Side-chain requirements of a nanobody interface on a Clostridium UTRA domain

The surface covered by the binder consists of an exposed strand near the N-terminus of the target and an adjoining stretch of loop and short helix, where hydrophobic and charged side chains lie close together. The target was a UTRA domain-containing protein from Clostridium, possibly represented by only one of its domains, and the binder was a 126-residue nanobody. All structures and binding outcomes described here were computed, and none has been tested by experiment.

Target sequence: MYKINRLRLVDGEAVANEVVYIPCEYCGFVTRDDLEGSLFKLLEEKGHIIESTESSLAAVIMDDELKDLFNVDKQVPLLKSHNTALNSEGEIIYVEDAIYRSDKYILEINISKREGKLK

Starting nanobody sequence: QVQLQESGGGLVMTGGSLRLSCAVSGRTSDVYGVAWFRQAPGKEREFVSGMEWDGTFTYSADSVKDRFTISRDKTKNTVYLQMNSLKPEDTAVYYCAAETKGDGEGVFDPSSYDYWGQGTQVTVSS

In silico complex, binder last:
Amino acid sequence: MYKINRLRLVDGEAVANEVVYIPCEYCGFVTRDDLEGSLFKLLEEKGHIIESTESSLAAVIMDDELKDLFNVDKQVPLLKSHNTALNSEGEIIYVEDAIYRSDKYILEINISKREGKLK
Amino acid sequence: QVQLQESGGGLVMTGGSLRLSCAVSGRTSDVYGVAWFRQAPGKEREFVSGMEWDGTFTYSADSVKDRFTISRDKTKNTVYLQMNSLKPEDTAVYYCAAETKGDGEGVFDPSSYDYWGQGTQVTVSS
Repeated sequence: MYKINRLRLVDGEAVANEVVYIPCEYCGFVTRDDLEGSLFKLLEEKGHIIESTESSLAAVIMDDELKDLFNVDKQVPLLKSHNTALNSEGEIIYVEDAIYRSDKYILEINISKREGKLK
Repeated sequence: QVQLQESGGGLVMTGGSLRLSCAVSGRTSDVYGVAWFRQAPGKEREFVSGMEWDGTFTYSADSVKDRFTISRDKTKNTVYLQMNSLKPEDTAVYYCAAETKGDGEGVFDPSSYDYWGQGTQVTVSS
């Protein structure tokens, strides 16, 4: 898997760090424009359809490494996510580890039944 | 025109560490990204690690993703490759390369990089 690390900035301030792991056969076509856009949309356009995700969320306490990463000298609230996306054959399309400053970033999650998408 | 000069290669024991440096000079305002590639004898040149020039993205090959870290000194236009937990399989000539076109080529492909350094030898002994 290739590792892609993104530091997200808002007004020059780091608010999230996202680490994505994608299989090598999927990433031979990743361009600079693809990195700046939706990498997951690129994977779908290449025929790698997400059937399911396995996700976890946890609150975490900022340590010295995270203070350096976010360039802060105080404790701020952090949310850590871990996501694994699978295709219909149970193969991993990607794995993502992300850390968000929850004082600057709101994660919005919609959970619904699969209505009209099973066919 | 962009020039790249690698340094920091050498002989190291298995499990050891090295830090490679790539000094980037010339028209550095044209640079979109810098990457490290390596070539072992009798093998094709392979992607190791790369980054956007503004530091917002870094990317690494699977074989090195937990051991090698790419970084940039913004004050010196120097890109580093910190190599930890070195293995004999890491023995190669290491090249730094710059992309100045930004025209949608793949970031892991050597053909996307239009300026190259001379290379620095890294040898990992058991």

Residues are numbered sequentially along each chain, without an antibody numbering scheme. In the starting model, binder residues T56, T58 and S60, in and just after CDR2, formed backbone hydrogen bonds with L7, N5 and K3 of the target strand. In CDR3, V107 bonded to the backbone of target V30, while F108 lay against target Y2, I4, C27 and V30. The target's R32 formed salt bridges with binder E52 and E99. Each trial introduced mutations into the reference, the best design up to that point, and was judged against it.

(1) The first trial made T56Q in CDR2, where threonine was hydrogen-bonded through its backbone to target L7. The predicted verdict on T56Q was essentially unchanged binding, and the starting design remained the reference. Glutamine kept the same bond, although binder D62 lost its hydrogen bond to the backbone of target M1. A main-chain interaction can be supplied by many residues, which probably explains the tolerance.

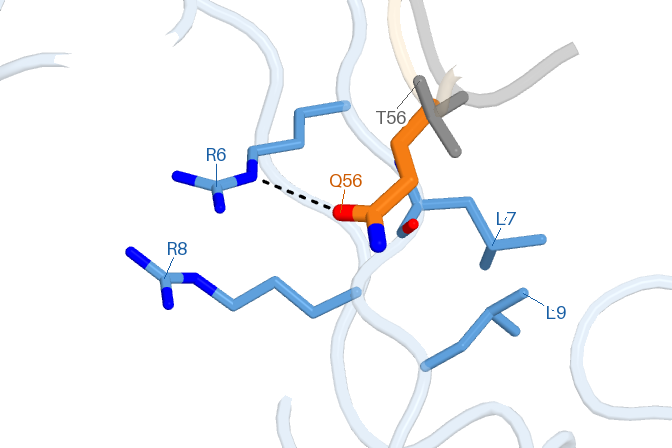
T56Q beside target R6, L7, R8 and L9, with the old side chain in gray, the new one in orange and the target's residues in blue. Dashes in these pictures mark polar contacts in a single prediction; the text counts only contacts that most of the models share.

(2) F57T replaced a CDR2 phenylalanine that rested against target I4, R6 and L35. With F57T in place, the target was predicted to be engaged better than by the reference, and the mutation was carried forward. Threonine only grazed those residues and N5, but binder T56 now reached target L9 and binder V107 reached target T31. The ring may have been too bulky for this spot, so that a small, strand-favoring residue let its neighbors settle closer to the target.

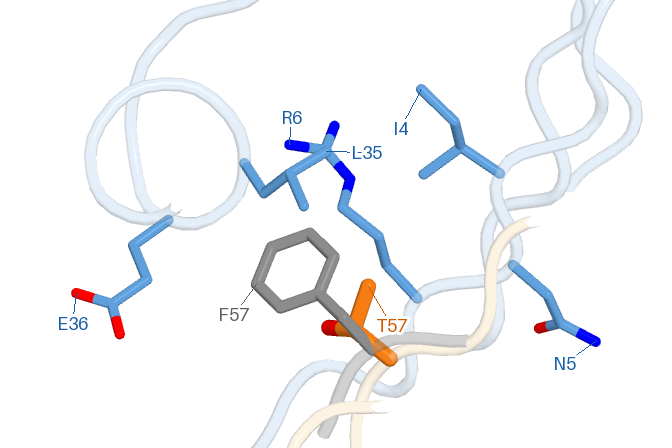
F57T with target I4, N5, R6, L35 and E36.

(3) V107I enlarged the CDR3 valine that bonded to the backbone of target V30 and contacted T31, R32 and L35. In the modeled complex, V107I was an approximately affinity-neutral change, and it was not retained. Isoleucine preserved these interactions and added packing against V30. Binder T57 gained contact with target R6, but binder F108 lost its own contact with V30, so the packing may simply have been redistributed.

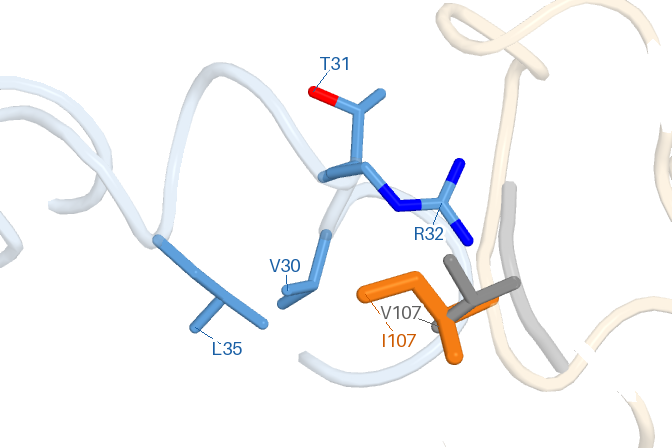
V107I with target V30, T31, R32 and L35.

(4) G104D placed an acid at a CDR3 position where glycine had only brushed target T31. The G104D variant showed little change in predicted binding, and the reference stood. The aspartate lay near the like charge of target D33 and gained no favorable contact. Any repulsion was apparently mild, perhaps because this edge of the interface is open to solvent.

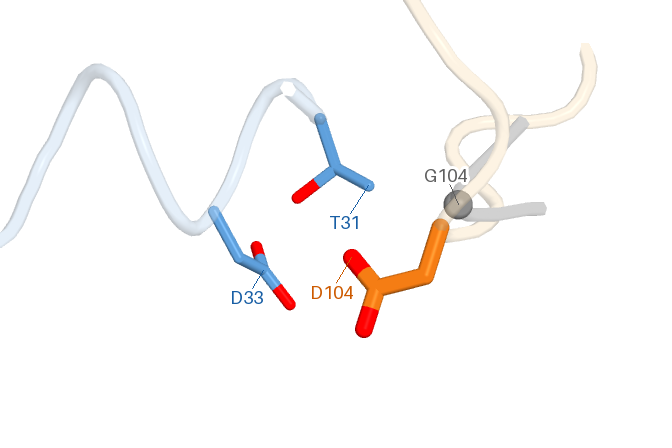
G104D with target T31 and D33.

(5) E52D shortened the CDR2 glutamate that lay against target R32 and formed a salt bridge with it, while also sitting near the negatively charged target E36. What E52D produced in the model was practically unaltered binding, so it was set aside. Aspartate kept both interactions with R32 and was no longer close to E36. Binder T57 gained contact with target R6, whereas binder Y32 lost contact with R32. Either acid seemed able to serve the arginine from this position.

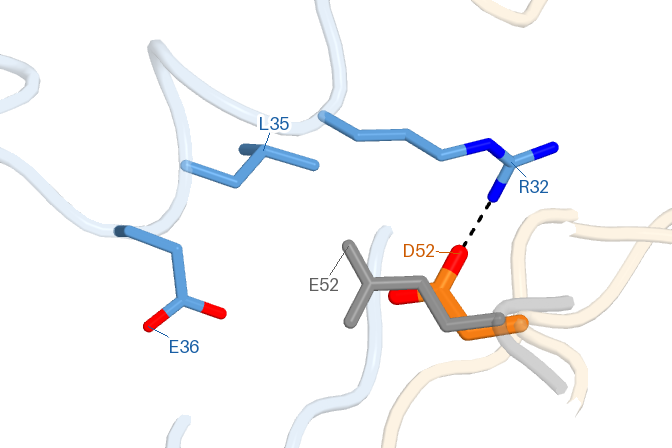
E52D with target R32, L35 and E36.

(6) E99D made the same shortening in CDR3, at the other glutamate salt-bridged to target R32. The computed verdict on E99D was improved binding, and this variant became the reference. Aspartate kept the salt bridge and also packed against the arginine. Binder Y59 gained a hydrogen bond to R32 and binder T57 settled against target R6 and L35, although binder V107 lost contact with target T31. The shorter, less flexible acid plausibly held R32 in a position that suited the surrounding binder residues.

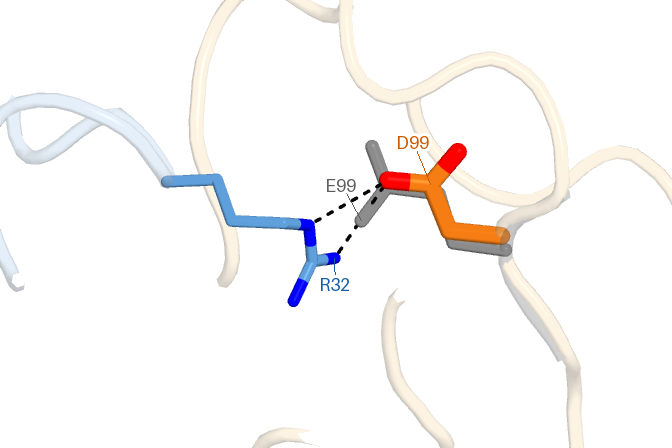
E99D with target R32.

(7) D30S removed a charge from CDR1, at a position with no persistent contact with the target. With D30S in place, the target was expected to be engaged about as well as by the reference, which was kept. Serine made no lasting contact either, consistent with a position outside the binding surface.

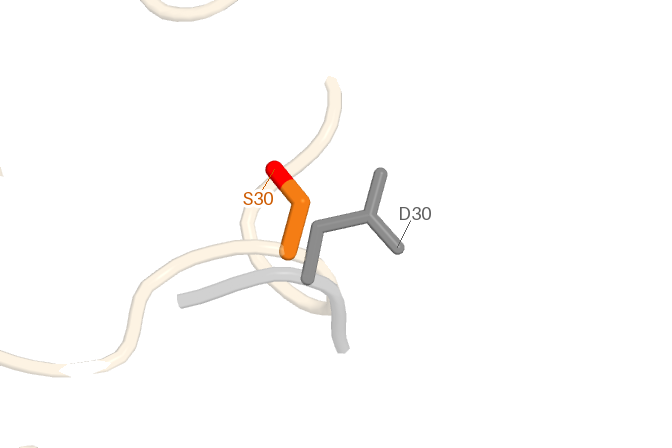
D30S, with no target residue near enough to be drawn.

(8) T56G removed the side chain of the binder threonine that now touched target L9 as well as bonding to the backbone of L7. For the modeled complex, T56G was an affinity-reducing change and was discarded. The backbone bond survived, but the L9 contact disappeared. Glycine also makes a strand more flexible, which may explain why it was penalized when glutamine had been tolerated earlier.

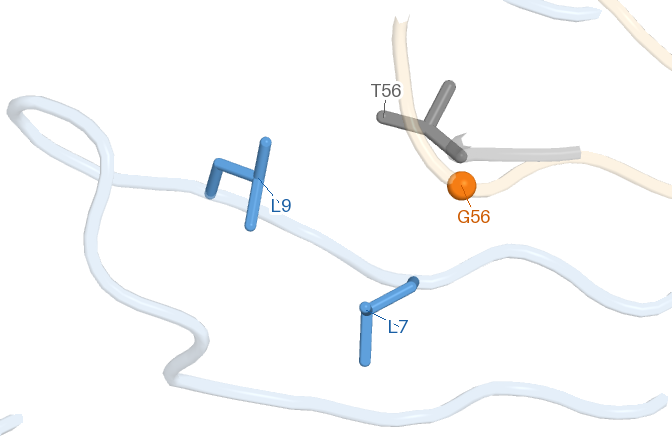
T56G with target L7 and L9.

(9) G104E introduced a longer acid at the binder glycine that skirted target T31. The G104E variant showed much the same predicted binding as the reference and was not adopted. Glutamate found no stable partner, while binder V107 regained contact with T31. Together with the aspartate result, this suggested that an acid at position 104 had little to gain or lose.

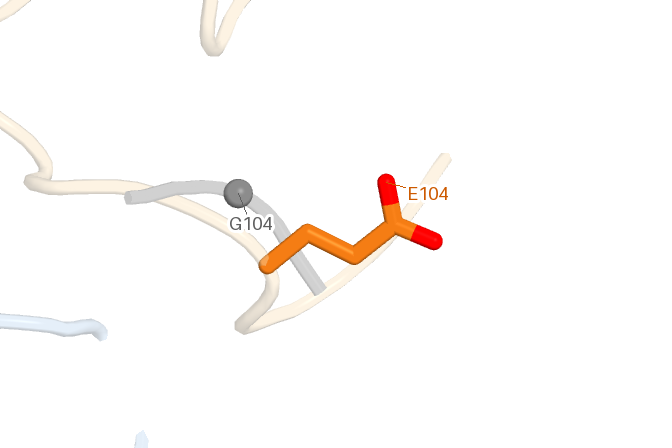
G104E, with no target residue near enough to be drawn.

(10) T56L+T57Q altered adjacent CDR2 threonines, the first engaging target L7 and L9 and the second lying against R6 and L35. What T56L+T57Q produced was weaker predicted binding, leaving the reference unchanged. Leucine kept the backbone bond and packed against both L7 and L9. Glutamine touched target I4 and R6 but no longer L35. A longer side chain at 57 may have fitted poorly, but neither mutation was tested alone, so the loss could not be assigned to one of them.

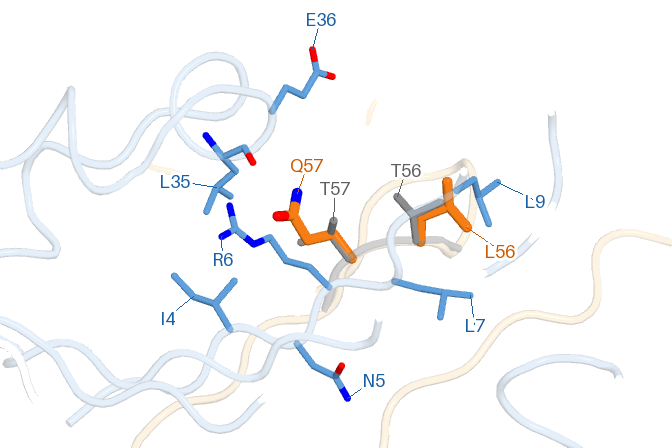
T56L+T57Q with target I4, N5, R6, L7, L9, L35 and E36.

(11) T57Y put an aromatic ring in place of the binder threonine contacting target R6 and L35. The predicted verdict on T57Y was greatly reduced binding, and it was rejected. Tyrosine nevertheless packed against target I4, R6 and L35, and formed hydrogen bonds with R6 and the backbone of L35. These contacts do not explain the loss. Since phenylalanine had also been inferior to threonine, a reasonable inference is that a ring here prevents the best overall seating of the binder, however well it interacts locally.

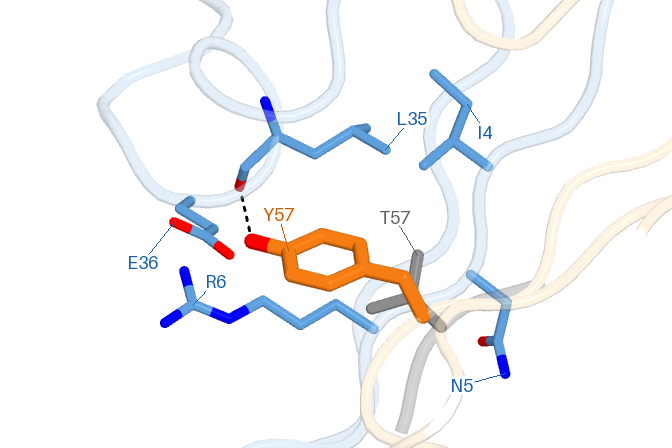
T57Y with target I4, N5, R6, L35 and E36.

(12) D99N neutralized, with little change in shape, the binder aspartate that packed and formed a salt bridge with target R32. With D99N in place, the target was predicted to be engaged worse than by the reference, so the aspartate stayed. Asparagine made no stable contact. The links from binder Y32 and Y59 to R32 were lost, as was that from binder T57 to target L35. Binder D54 and D103 formed salt bridges with R32 instead, evidently without compensating. The negative charge at 99 thus appeared to organize the contacts around the arginine.

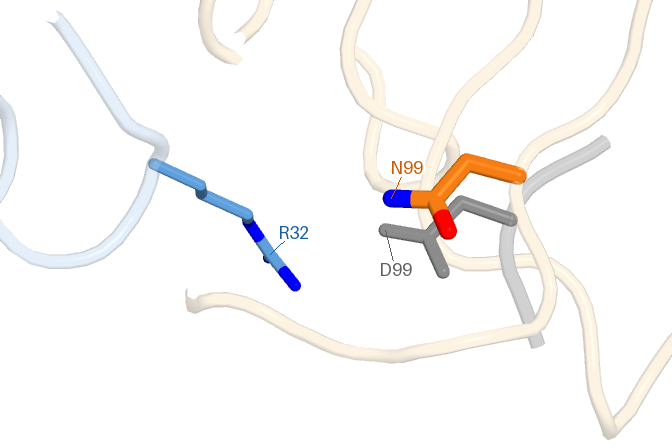
D99N with target R32.

(13) V107L changed the binder valine that bonded to the backbone of target V30 and contacted R32 and L35. In the model, V107L was a roughly affinity-neutral change and was not carried forward. Leucine kept these interactions and extended its packing to V30 and T31, while binder Y59 lost its hydrogen bond to R32. The site seemed to accept aliphatic side chains of somewhat different shapes.

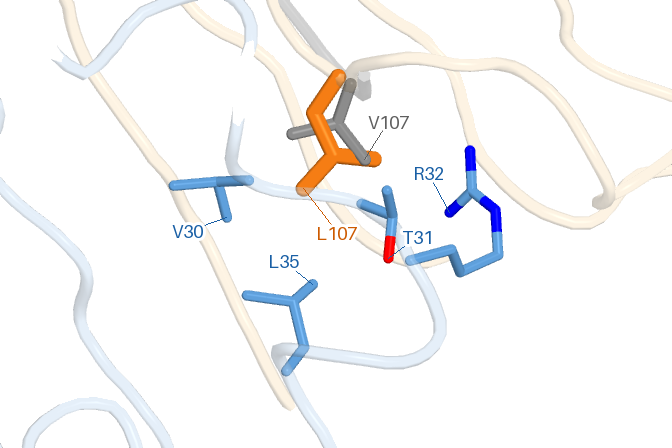
V107L with target V30, T31, R32 and L35.

(14) G102N+V107I combined two CDR3 mutations, at a glycine in marginal contact with target R32 and at the valine engaging V30, R32 and L35. The G102N+V107I variant showed improved predicted binding and became the reference. Asparagine packed against R32 and formed a hydrogen bond with target D33, while isoleucine added packing against V30 and T31. The earlier neutrality of V107I hints at a contribution from the asparagine, whose amide suits a neighboring carboxylate. However, that trial preceded E99D, and G102N was never examined alone, so the gain belongs to the pair.

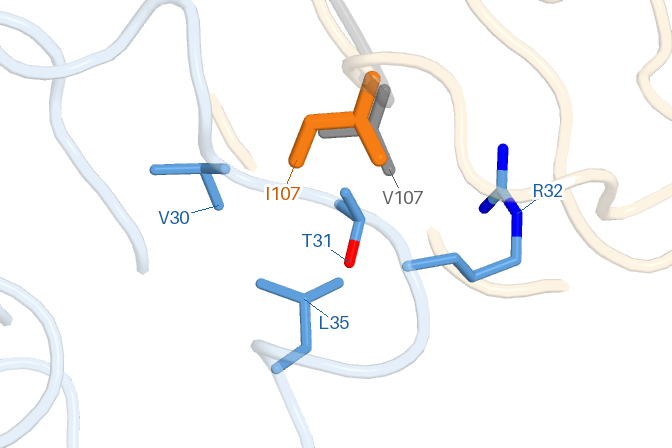
The V107I mutation of this pair, with target V30, T31, R32 and L35.

(15) Y32L replaced the CDR1 tyrosine that lay against the target's R32. What Y32L produced was nearly unaltered predicted binding, and the tyrosine was kept. Leucine contacted the same arginine, suggesting that nonpolar bulk was sufficient and that neither the ring nor its hydroxyl was essential.

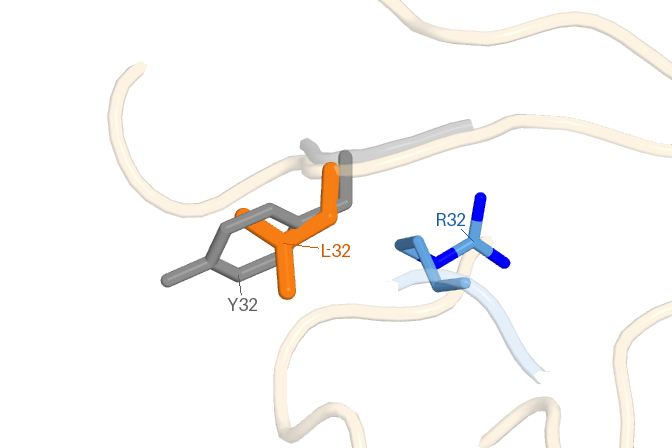
Binder Y32L with target R32.

(16) I107S put a small polar residue in place of the binder isoleucine that contacted target V30, T31, R32 and L35 and bonded to the V30 backbone. The computed verdict on I107S was sharply reduced binding, and the reference was retained. Serine only grazed V30, and the backbone bond was gone. Binder E52 and T57 also lost contact with target L35, and binder Y59 lost its hydrogen bond to R32. Given that valine, isoleucine and leucine were all accepted, a hydrophobic side chain here probably anchors CDR3 and steadies the neighboring interface.

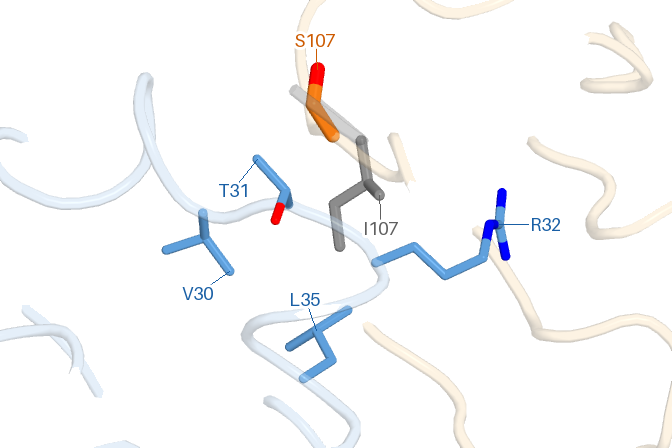
I107S with target V30, T31, R32 and L35.

(17) T57N+N102H changed the binder threonine lying against target R6 and L35, together with the asparagine that contacted target R32 and bonded to D33. With T57N+N102H in place, the target was predicted to be engaged worse than by the reference, and neither mutation was kept. Both new residues preserved the earlier contacts, and N57 added a hydrogen bond to target E36. Binder E52, however, lost contact with L35 and lay near the like charge of E36. This shift may have been costly, but the two mutations could not be separated.

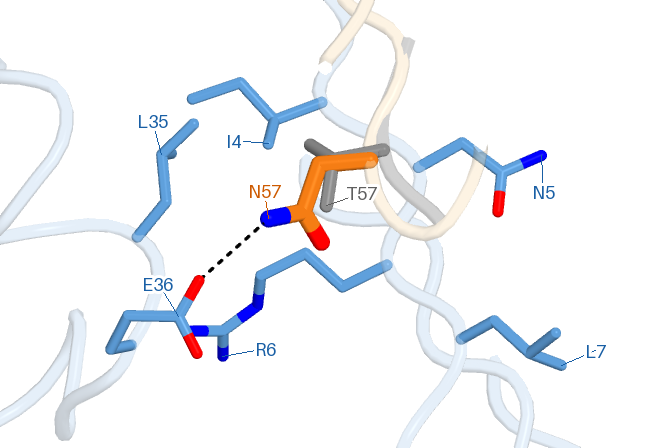
The T57N mutation of this pair, with target I4, N5, R6, L7, L35 and E36.

The best design overall was that of trial 14, carrying F57T+E99D+G102N+V107I. Its predicted binding was far better than that of the starting nanobody, although the modeled interface was only moderately confident.

Final nanobody sequence: QVQLQESGGGLVMTGGSLRLSCAVSGRTSDVYGVAWFRQAPGKEREFVSGMEWDGTTTYSADSVKDRFTISRDKTKNTVYLQMNSLKPEDTAVYYCAADTKNDGEGIFDPSSYDYWGQGTQVTVSS

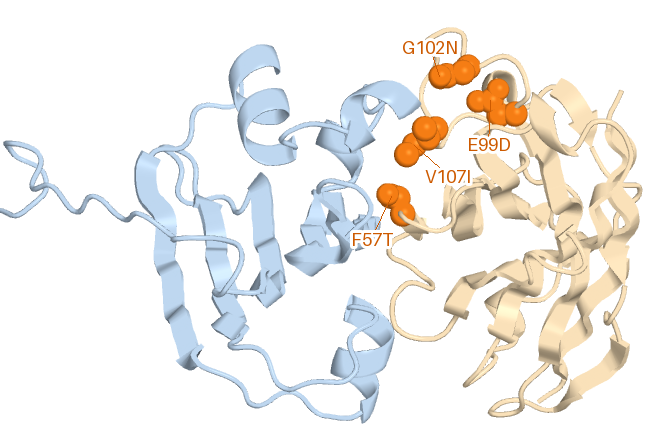
The whole final complex, with the target in pale blue, the binder in pale orange and the side chains that differ from the start as orange spheres.

Taken together, the predictions favored a binder that paired with the target's K3, N5 and L7 through the backbone of residues 60, 58 and 56, with threonine preferred to glycine at 56 and a compact threonine at 57. Around target R32, they favored an acid at binder position 99, with aspartate preferred to glutamate, and accepted either acid at 52 and either tyrosine or leucine at 32. The patch formed by target V30, T31, R32 and L35 called for an aliphatic residue at 107, and isoleucine there was favored in combination with an asparagine at 102 that reached target D33. Binder Y59 and F108 covered target I4, L35, Y2 and C27, but were never varied, while the substitutions tried at binder positions 30 and 104 mattered little. The predictions argued most strongly against tyrosine at 57 and serine at 107, and also against phenylalanine at 57, glycine at 56 and loss of the charge at 99.